# Mutating a minibinder against HypA

The target is the bacterial hydrogenase maturation nickel metallochaperone HypA.

Target sequence: MHELSIAHEIVETVRRYLPTGETKPVKRVSLRVGALNRLTPDSLRFCFEAASRGTVVEGAKLDIEETSGDEIRVVEFDLDDRSFP

Starting binder sequence: LNTLRIRPEKDENGTIIVRLTRPGKIEFSDTFEIPGIEVTIELNNEGEDVAIIRISVKKKGISEDEVIEIIRPLIAIVRSIFRYLAKLAQ

Predicted structure:
């Protein structure tokens, strides 16, 4: 499934920057998707929720900016990182 | 507002750059290097609160996975510094 495979890649791209033991620190992932990929944004959001379960990305909102090219890129992600444990 | 934003990118020379930003102001600046790999970490508080991790890998053929293994603990260190500084500002 095209959107599911891309969703797994997005989750992996973000989680590579973080240690594995954190409890759901990622709150938002910003994605740029070129229109030439012919992705369905609602399907991608659904697949992203599924792919993120059990990871540090679980529960994160996926923000999608559609562009004209063939790009698929994670632009930024936000952590809720304000507390000192 | 205490959301930490992380923007991974590459510059035009292939240097990997990770920008970590947060709302608010932190007055802190530090730069250091790690032997064997040219790494610069700059914490800059002019204007917006920004930490910039720049990694210029001197070894040819190093994979992206190897670069991420270097970046991940550096990100963790910067996050700890930001959390500590934010606590002091309270």
């Amino acid at each position: 499934m095209h959107e599911l495979s891309i969703a797994h890649e997005i989750v992996e791209t973000v989680r590579r920057y973080l240690p594995t033991g954190e409890t759901k620190p990622v709150k938002r992932v910003s994605l740029r998707v070129g229109a030439l990929n012919r992705l369905t944004p609602d399907s991608l959001r659904f697949c992203f929720e599924a792919a993120s379960r059990g990871t540090v990305v679980e529960g994160a909102k996926l923000d999608i900016e559609e562009t004209s090219g063939d790009e698929i890129r994670v632009v930024e992600f936000d952590l809720d990182d304000r507390s000192f444990p | 507002l205490n959301t930490l934003r992380i923007r991974p990118e590459k510059d035009e020379n292939g240097t990997i750059i990770v920008r970590l930003t947060r709302p608010g102001k932190i007055e802190f600046s530090d730069t250091f290097e790690i032997p064997g790999i040219e790494v610069t970490i700059e914490l800059n508080n002019e204007g917006e609160d920004v930490a910039i991790i720049r990694i210029s890998v001197k070894k040819k053929g190093i994979s992206e996975d190897e670069v991420i293994e270097i970046i991940r603990p550096l990100i963790a260190i910067v996050r700890s510094i930001f959390r500590y500084l934010a606590k002091l500002a309270q």

All structures and outcomes here are computed predictions, and none has been checked by experiment.

## Round 1: P73K

The short version for P73K: predicted binding is worse than for the starting design. Binder Pro73 sits in the helix and makes no lasting contact with the target, and the lysine variant cannot be placed on HypA reliably. The contacts do not explain the loss, and the starting design remains the current lead.

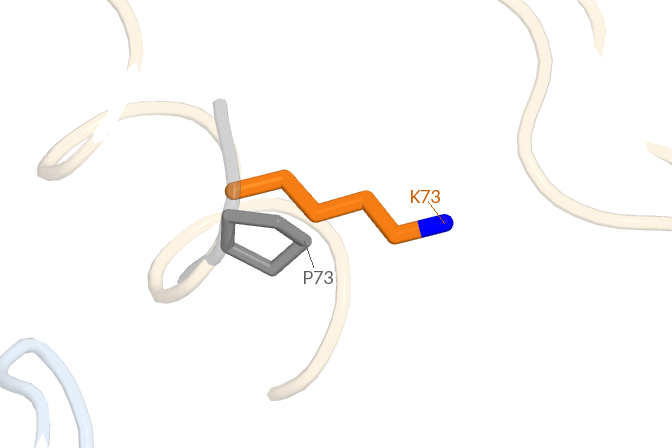
P73K laid onto the earlier pose, with the old side chain gray and the new one orange; target residues, blue in close-ups, are too distant to appear here. In every panel, a dashed line is a polar contact in that particular model; the text counts only contacts that most of the models share.

## Round 2: I75P

The I75P variant's predicted grip on the target is looser than the current lead's. Binder Ile75, also in the helix, rests against target Tyr17, whereas the variant has no dependable binding arrangement. Proline lacks the backbone NH that a helix uses for hydrogen bonding, so it may distort the helix as well as remove a hydrophobic contact.

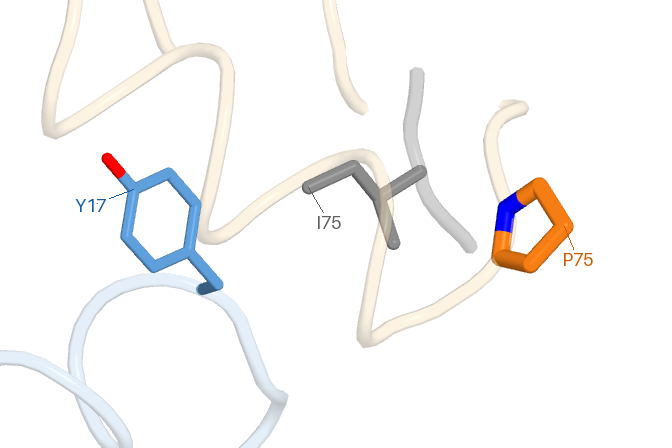
I75P laid onto the earlier pose, with target Tyr17.

## Round 3: R72D

Applied to this binder, R72D is predicted to be highly detrimental to binding the target. From the binder helix, Arg72 hydrogen bonds to the backbone of target Arg16 and lies against target Leu18. The variant's position is uncertain, but a short carboxylate probably cannot replace arginine's reach or its ability to donate hydrogen bonds.

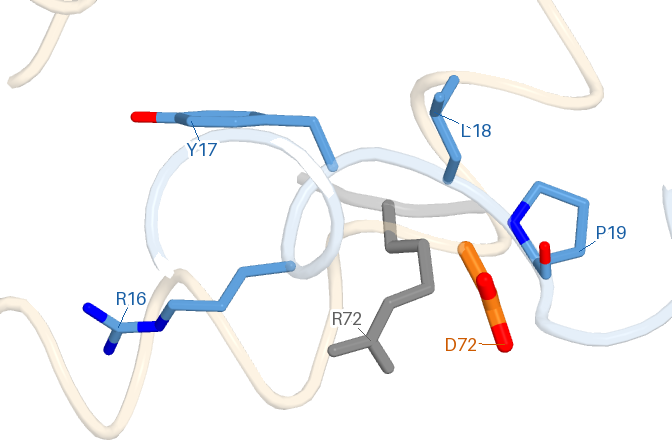
R72D laid onto the earlier pose, with target Arg16, Tyr17, Leu18 and Pro19.

## Round 4: L1Q, P23E and K60L

Together, L1Q, P23E and K60L seem to enhance predicted affinity. None of the replaced residues contacts the target consistently. The new Gln1, at the binder's tip, just grazes target Arg82, while Glu23 in the binder's second strand and Leu60 in a loop stay out of the interface.

Elsewhere, binder Asn2 now meets target Phe84, and binder Arg72 adds a hydrogen bond to the backbone of target Leu18 and contact with target Pro19. Binder Ile6 and Arg79 lose contact with target Leu79, as does binder Pro8 with target Phe77. No single mutation can be credited, and all three carry forward in the current lead.

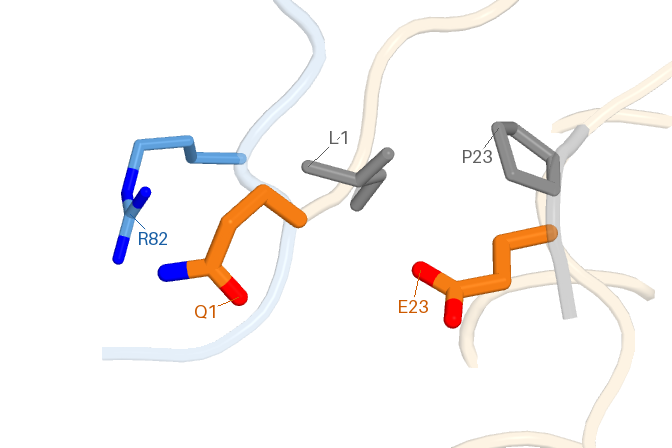
L1Q and P23E, with target Arg82.

## Round 5: L4Y, R22F and R72W

The short version for L4Y, R22F and R72W: much worse binding is expected. In the current lead, Leu4 of the binder's first strand pairs backbones with target Leu79 and also nestles against it. Binder Arg22, in the second strand, only brushes target Phe84, while binder Arg72 engages target Arg16, Leu18 and Pro19.

The variant yields no trustworthy complex. Aromatic rings may fit these sites poorly, but their separate effects cannot be told apart.

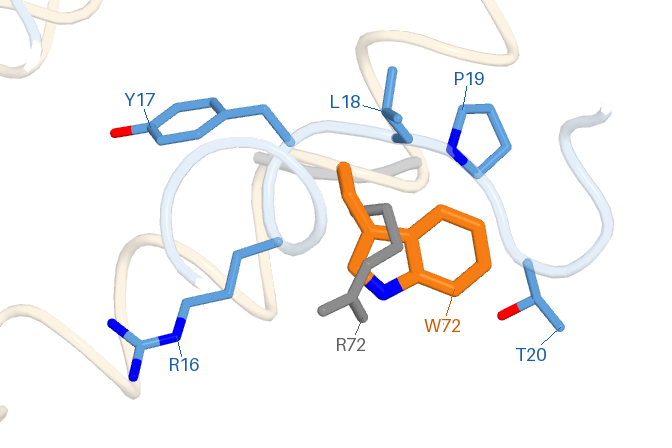
R72W, with target Arg16, Tyr17, Leu18, Pro19 and Thr20.

## Round 6: L4G and I6M

With L4G and I6M, the binder's modelled grip is far looser than before. Binder Leu4 and Ile6 hold the first strand against target Leu79 and Phe77, respectively, through both backbone hydrogen bonds and packing. The new contacts cannot be assigned with confidence. Glycine removes a hydrophobic side chain and makes a strand more flexible, a plausible cause, although methionine may contribute too.

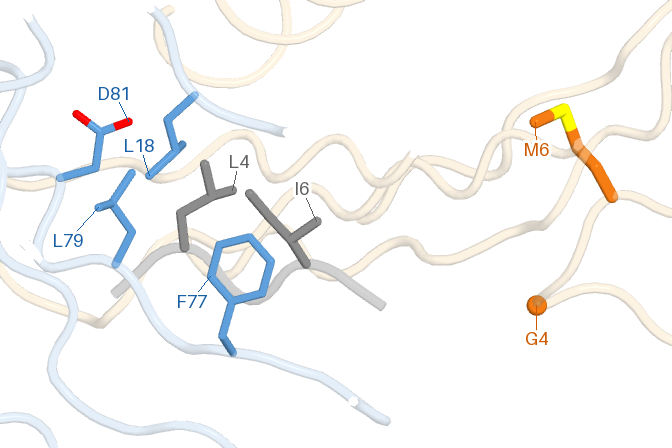
L4G and I6M laid onto the earlier pose, with target Leu18, Phe77, Leu79 and Asp81.

## Round 7: T21I and T31S

Applied together, T21I and T31S are predicted to be beneficial for binding the target. These positions, in the binder's second and third strands, have no persistent target contact before or after. Binder Asn2 and Ala86 both lose contact with target Phe84, which does not account for a gain. An effect on the binder's own fold is possible. Both mutations join the current lead.

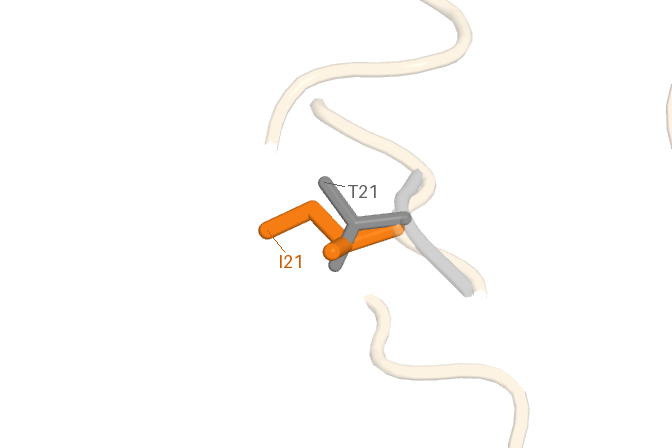
T21I, with no target residue near enough to draw.

## Round 8: L4K and P8L

The pair L4K and P8L seems to diminish computed affinity sharply. In the binder's first strand, Leu4 lies against target Leu79 and Asp81, and Pro8 against target Tyr17. Where the variant would sit is unclear. A charge beside hydrophobic Leu79 may be costly, and replacing proline may reshape the strand, but this round isolates neither effect.

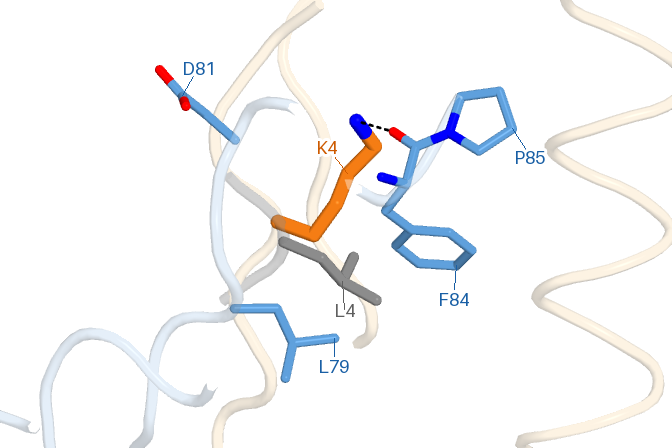
L4K, with target Leu79, Asp81, Phe84 and Pro85.

## Round 9: L43R

The short version for L43R: better predicted binding. Position 43, in the binder's fourth strand, stays outside the interface with either side chain. Binder Ile6 and Arg79 nevertheless regain contact with target Leu79. Binder Arg5 moves away from the like charge of target Arg28, while giving up its salt bridge to target Asp78. The benefit may come indirectly from these shifts, and L43R is kept.

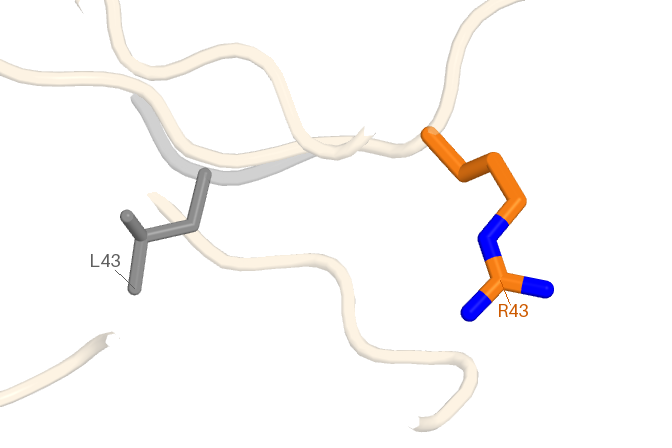
L43R, with the old binder laid onto the new pose and no target residue within drawing range.

## Round 10: N2D

The N2D variant's predicted grip on the target is tighter than before. In the binder's opening loop, Asn2 forms a backbone hydrogen bond with target Asp81 and leans on target Arg82. Asp2 keeps the hydrogen bond but loses the packing. A negative charge might suit the neighborhood of Arg82, yet no salt bridge appears, so the contacts leave the gain unexplained. N2D enters the current lead.

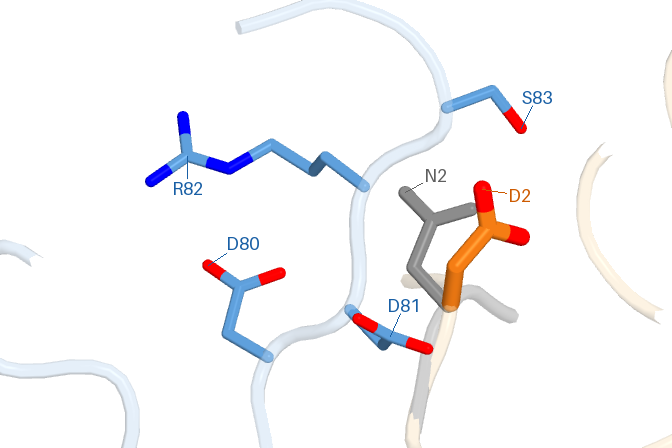
N2D, with target Asp80, Asp81, Arg82 and Ser83.

## Round 11: L4F

Applied to this binder, L4F is predicted to be strongly detrimental to binding. Binder Phe4 retains leucine's backbone hydrogen bond with target Leu79 and its contact with target Asp81, but no longer packs against Leu79. Binder Arg79 also loses its salt bridge to target Glu22 and picks up contact with target Phe84.

Here position 4 changes alone, and the result suggests that being hydrophobic is not enough. Leucine's branched shape appears to fit where a flat ring does not.

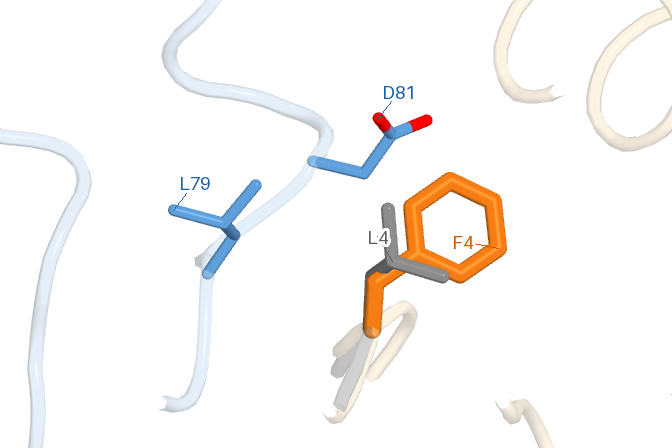
L4F, with target Leu79 and Asp81.

## Round 12: R7Y

R7Y seems to diminish predicted affinity greatly. Arg7, in the binder's first strand, lies along target Glu76 and forms a salt bridge with it. Tyrosine still touches Glu76 and hydrogen bonds to it, but carries no charge, and binder Arg5 loses its own salt bridge to that glutamate. A neutral hydrogen bond is apparently a poor substitute for charge pairing here.

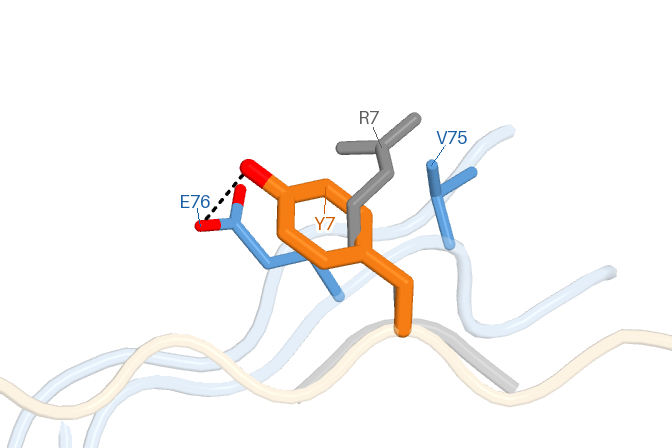
R7Y, with target Val75 and Glu76.

## Round 13: R5M

The short version for R5M: far worse modelled binding. At this position in the binder's first strand, methionine preserves arginine's packing against target Glu76 but cannot keep the salt bridge. New contacts link binder Asp2 to target Arg82, binder Thr3 to target Lys27, and binder Arg72 to the backbone of target Leu18. They do not appear to compensate, which again points to positive charge near Glu76.

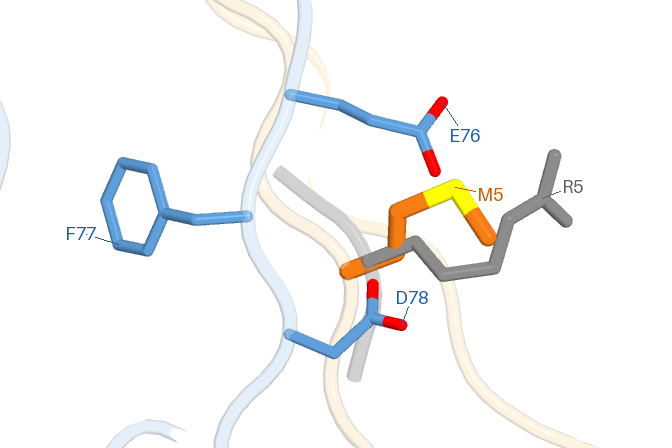
R5M, with target Glu76, Phe77 and Asp78.

## Round 14: L4H, I6H and R7M

With L4H, I6H and R7M, the computed grip is looser than the current lead's. Binder Leu4, Ile6 and Arg7 fasten the first strand to target Leu79, Phe77 and Glu76. None of their replacements stays in contact with the target, and the binder adopts a different pose. Losing hydrophobic packing and charge together probably undoes the strand pairing.

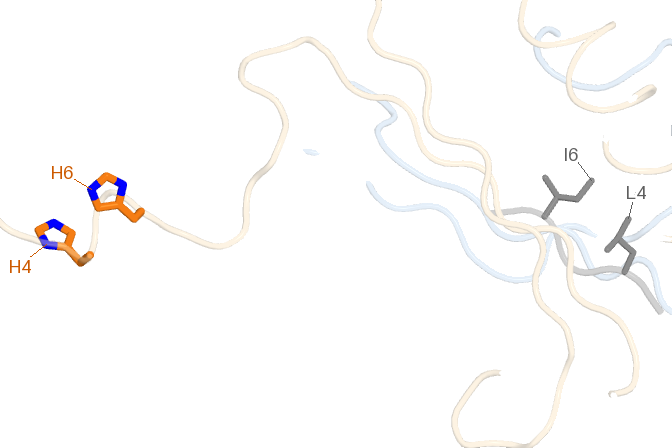
L4H and I6H, with the old binder laid onto the new pose and no target residue close enough to show.

## Round 15: R7G

Applied to this binder, R7G is predicted to be very detrimental to binding. Glycine has no side chain to reproduce the packing and salt bridge between binder Arg7 and target Glu76, and no reliable placement emerges. Lost charge is common to the tyrosine, methionine and glycine variants at this position, and glycine may also loosen the strand.

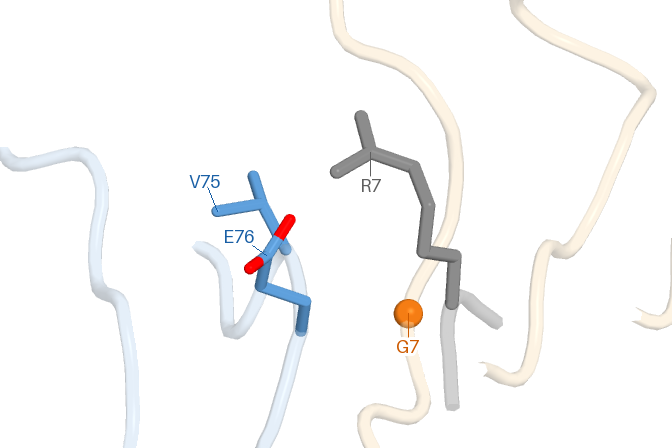
R7G, with target Val75 and Glu76.

## Round 16: R83I

R83I seems to diminish modelled affinity substantially. Arg83, in the binder helix, forms a salt bridge with target Asp81, whereas isoleucine rests against target Ser83. Binder Asp2 and Val18 gain contact with target Arg82 and Tyr17, respectively, but binder Arg5 approaches the positive charge of target Arg28 again. The poorer electrostatics probably outweigh the added packing.

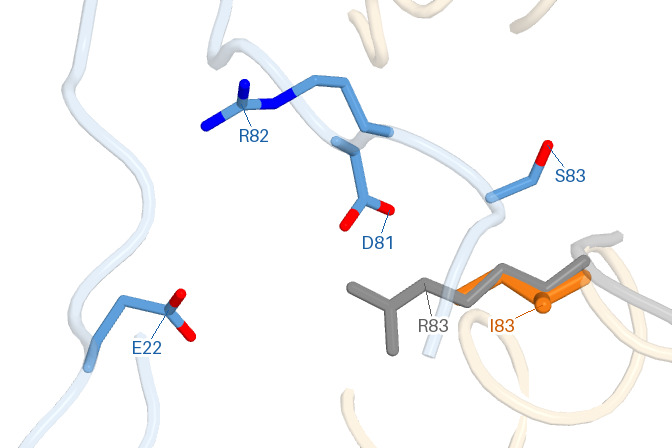
R83I, with target Glu22, Asp81, Arg82 and Ser83.

## Round 17: R72E

The short version for R72E: binding is predicted to be much worse. Binder Glu72 still reaches target Leu18 and adds contact with target Pro19, but arginine's hydrogen bond to the backbone of target Arg16 is gone. Binder Asp65 loses its salt bridge to Arg16, and binder Ile68 leaves target Tyr17.

Farther away, binder Arg22 gains a salt bridge to target Asp81, while binder Arg5 touches target Asp78 and nears the like-charged target Arg28. Since aspartate and glutamate both fare badly at position 72, arginine's hydrogen bonding and charge probably matter beyond packing alone.

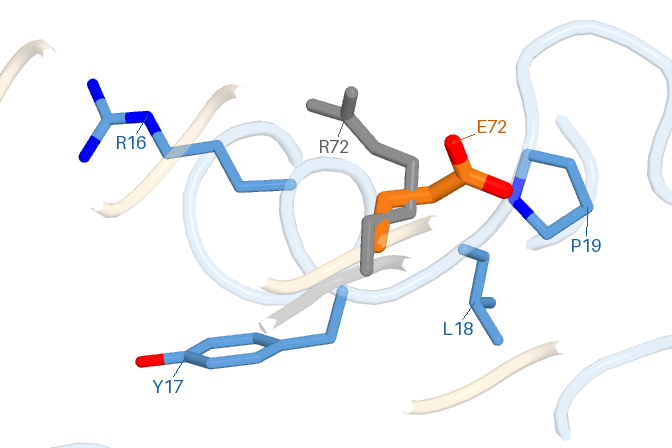
R72E, with target Arg16, Tyr17, Leu18 and Pro19.

## Round 18: I68M

The I68M variant's predicted grip is about the same as before. Methionine at position 68 of the binder helix lies against target Arg16 and Tyr17, just as isoleucine does. The site appears to accept either hydrophobic side chain, and the current lead keeps Ile68.

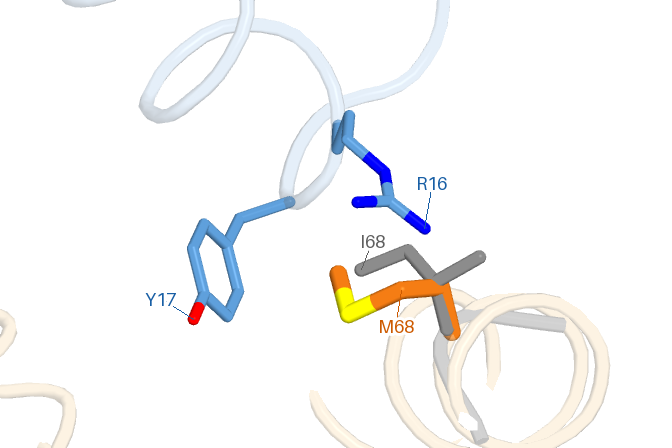
I68M, with target Arg16 and Tyr17.

## The final design

The best design overall comes from round 10 and carries L1Q, N2D, T21I, P23E, T31S, L43R and K60L. Its predicted binding is far better than the starting design's, and its interface is modelled with confidence.

Final binder sequence: QDTLRIRPEKDENGTIIVRLIREGKIEFSDSFEIPGIEVTIERNNEGEDVAIIRISVKKLGISEDEVIEIIRPLIAIVRSIFRYLAKLAQ

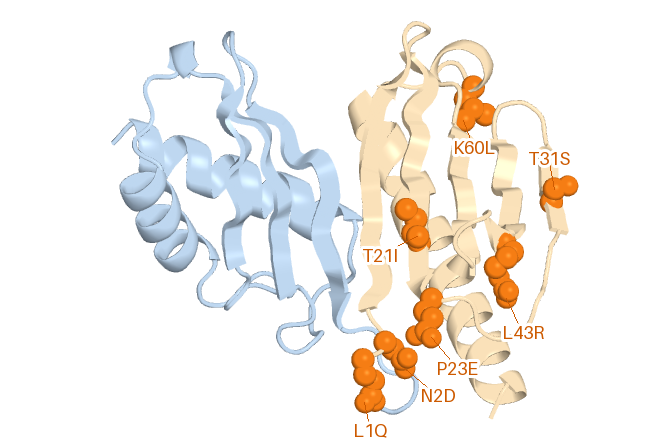
The final complex, with the target pale blue, the binder pale orange, and side chains that differ from the start as orange spheres.

## What HypA wants from a binder

The predictions favor a binder strand that pairs with the target backbone, with binder positions 2, 4 and 6 hydrogen bonding to target Asp81, Leu79 and Phe77. Side chains along this strand alternate in character. Aliphatic Leu4 and Ile6 cover target Leu79 and Phe77, while positive Arg5 and Arg7 pair with target Glu76.

On the binder helix, they favor hydrophobic residues at 68, 71 and 75, which join binder Pro8 around target Tyr17, with methionine tolerated at 68. Binder Arg72 reaches the backbone of target Arg16, and binder Arg83 pairs with target Asp81. Salt bridges also run from binder Asp65 to target Arg16 and from binder Arg79 to target Glu22 and Asp81, although neither binder position is mutated here.

The predictions argue against phenylalanine at binder position 4, uncharged residues at 5, 7 or 83, acids at 72, lysine at 73 and proline at 75. They favor preserving the central contacts and seeking gains at the edge of the interface or beyond it, where all the retained mutations lie.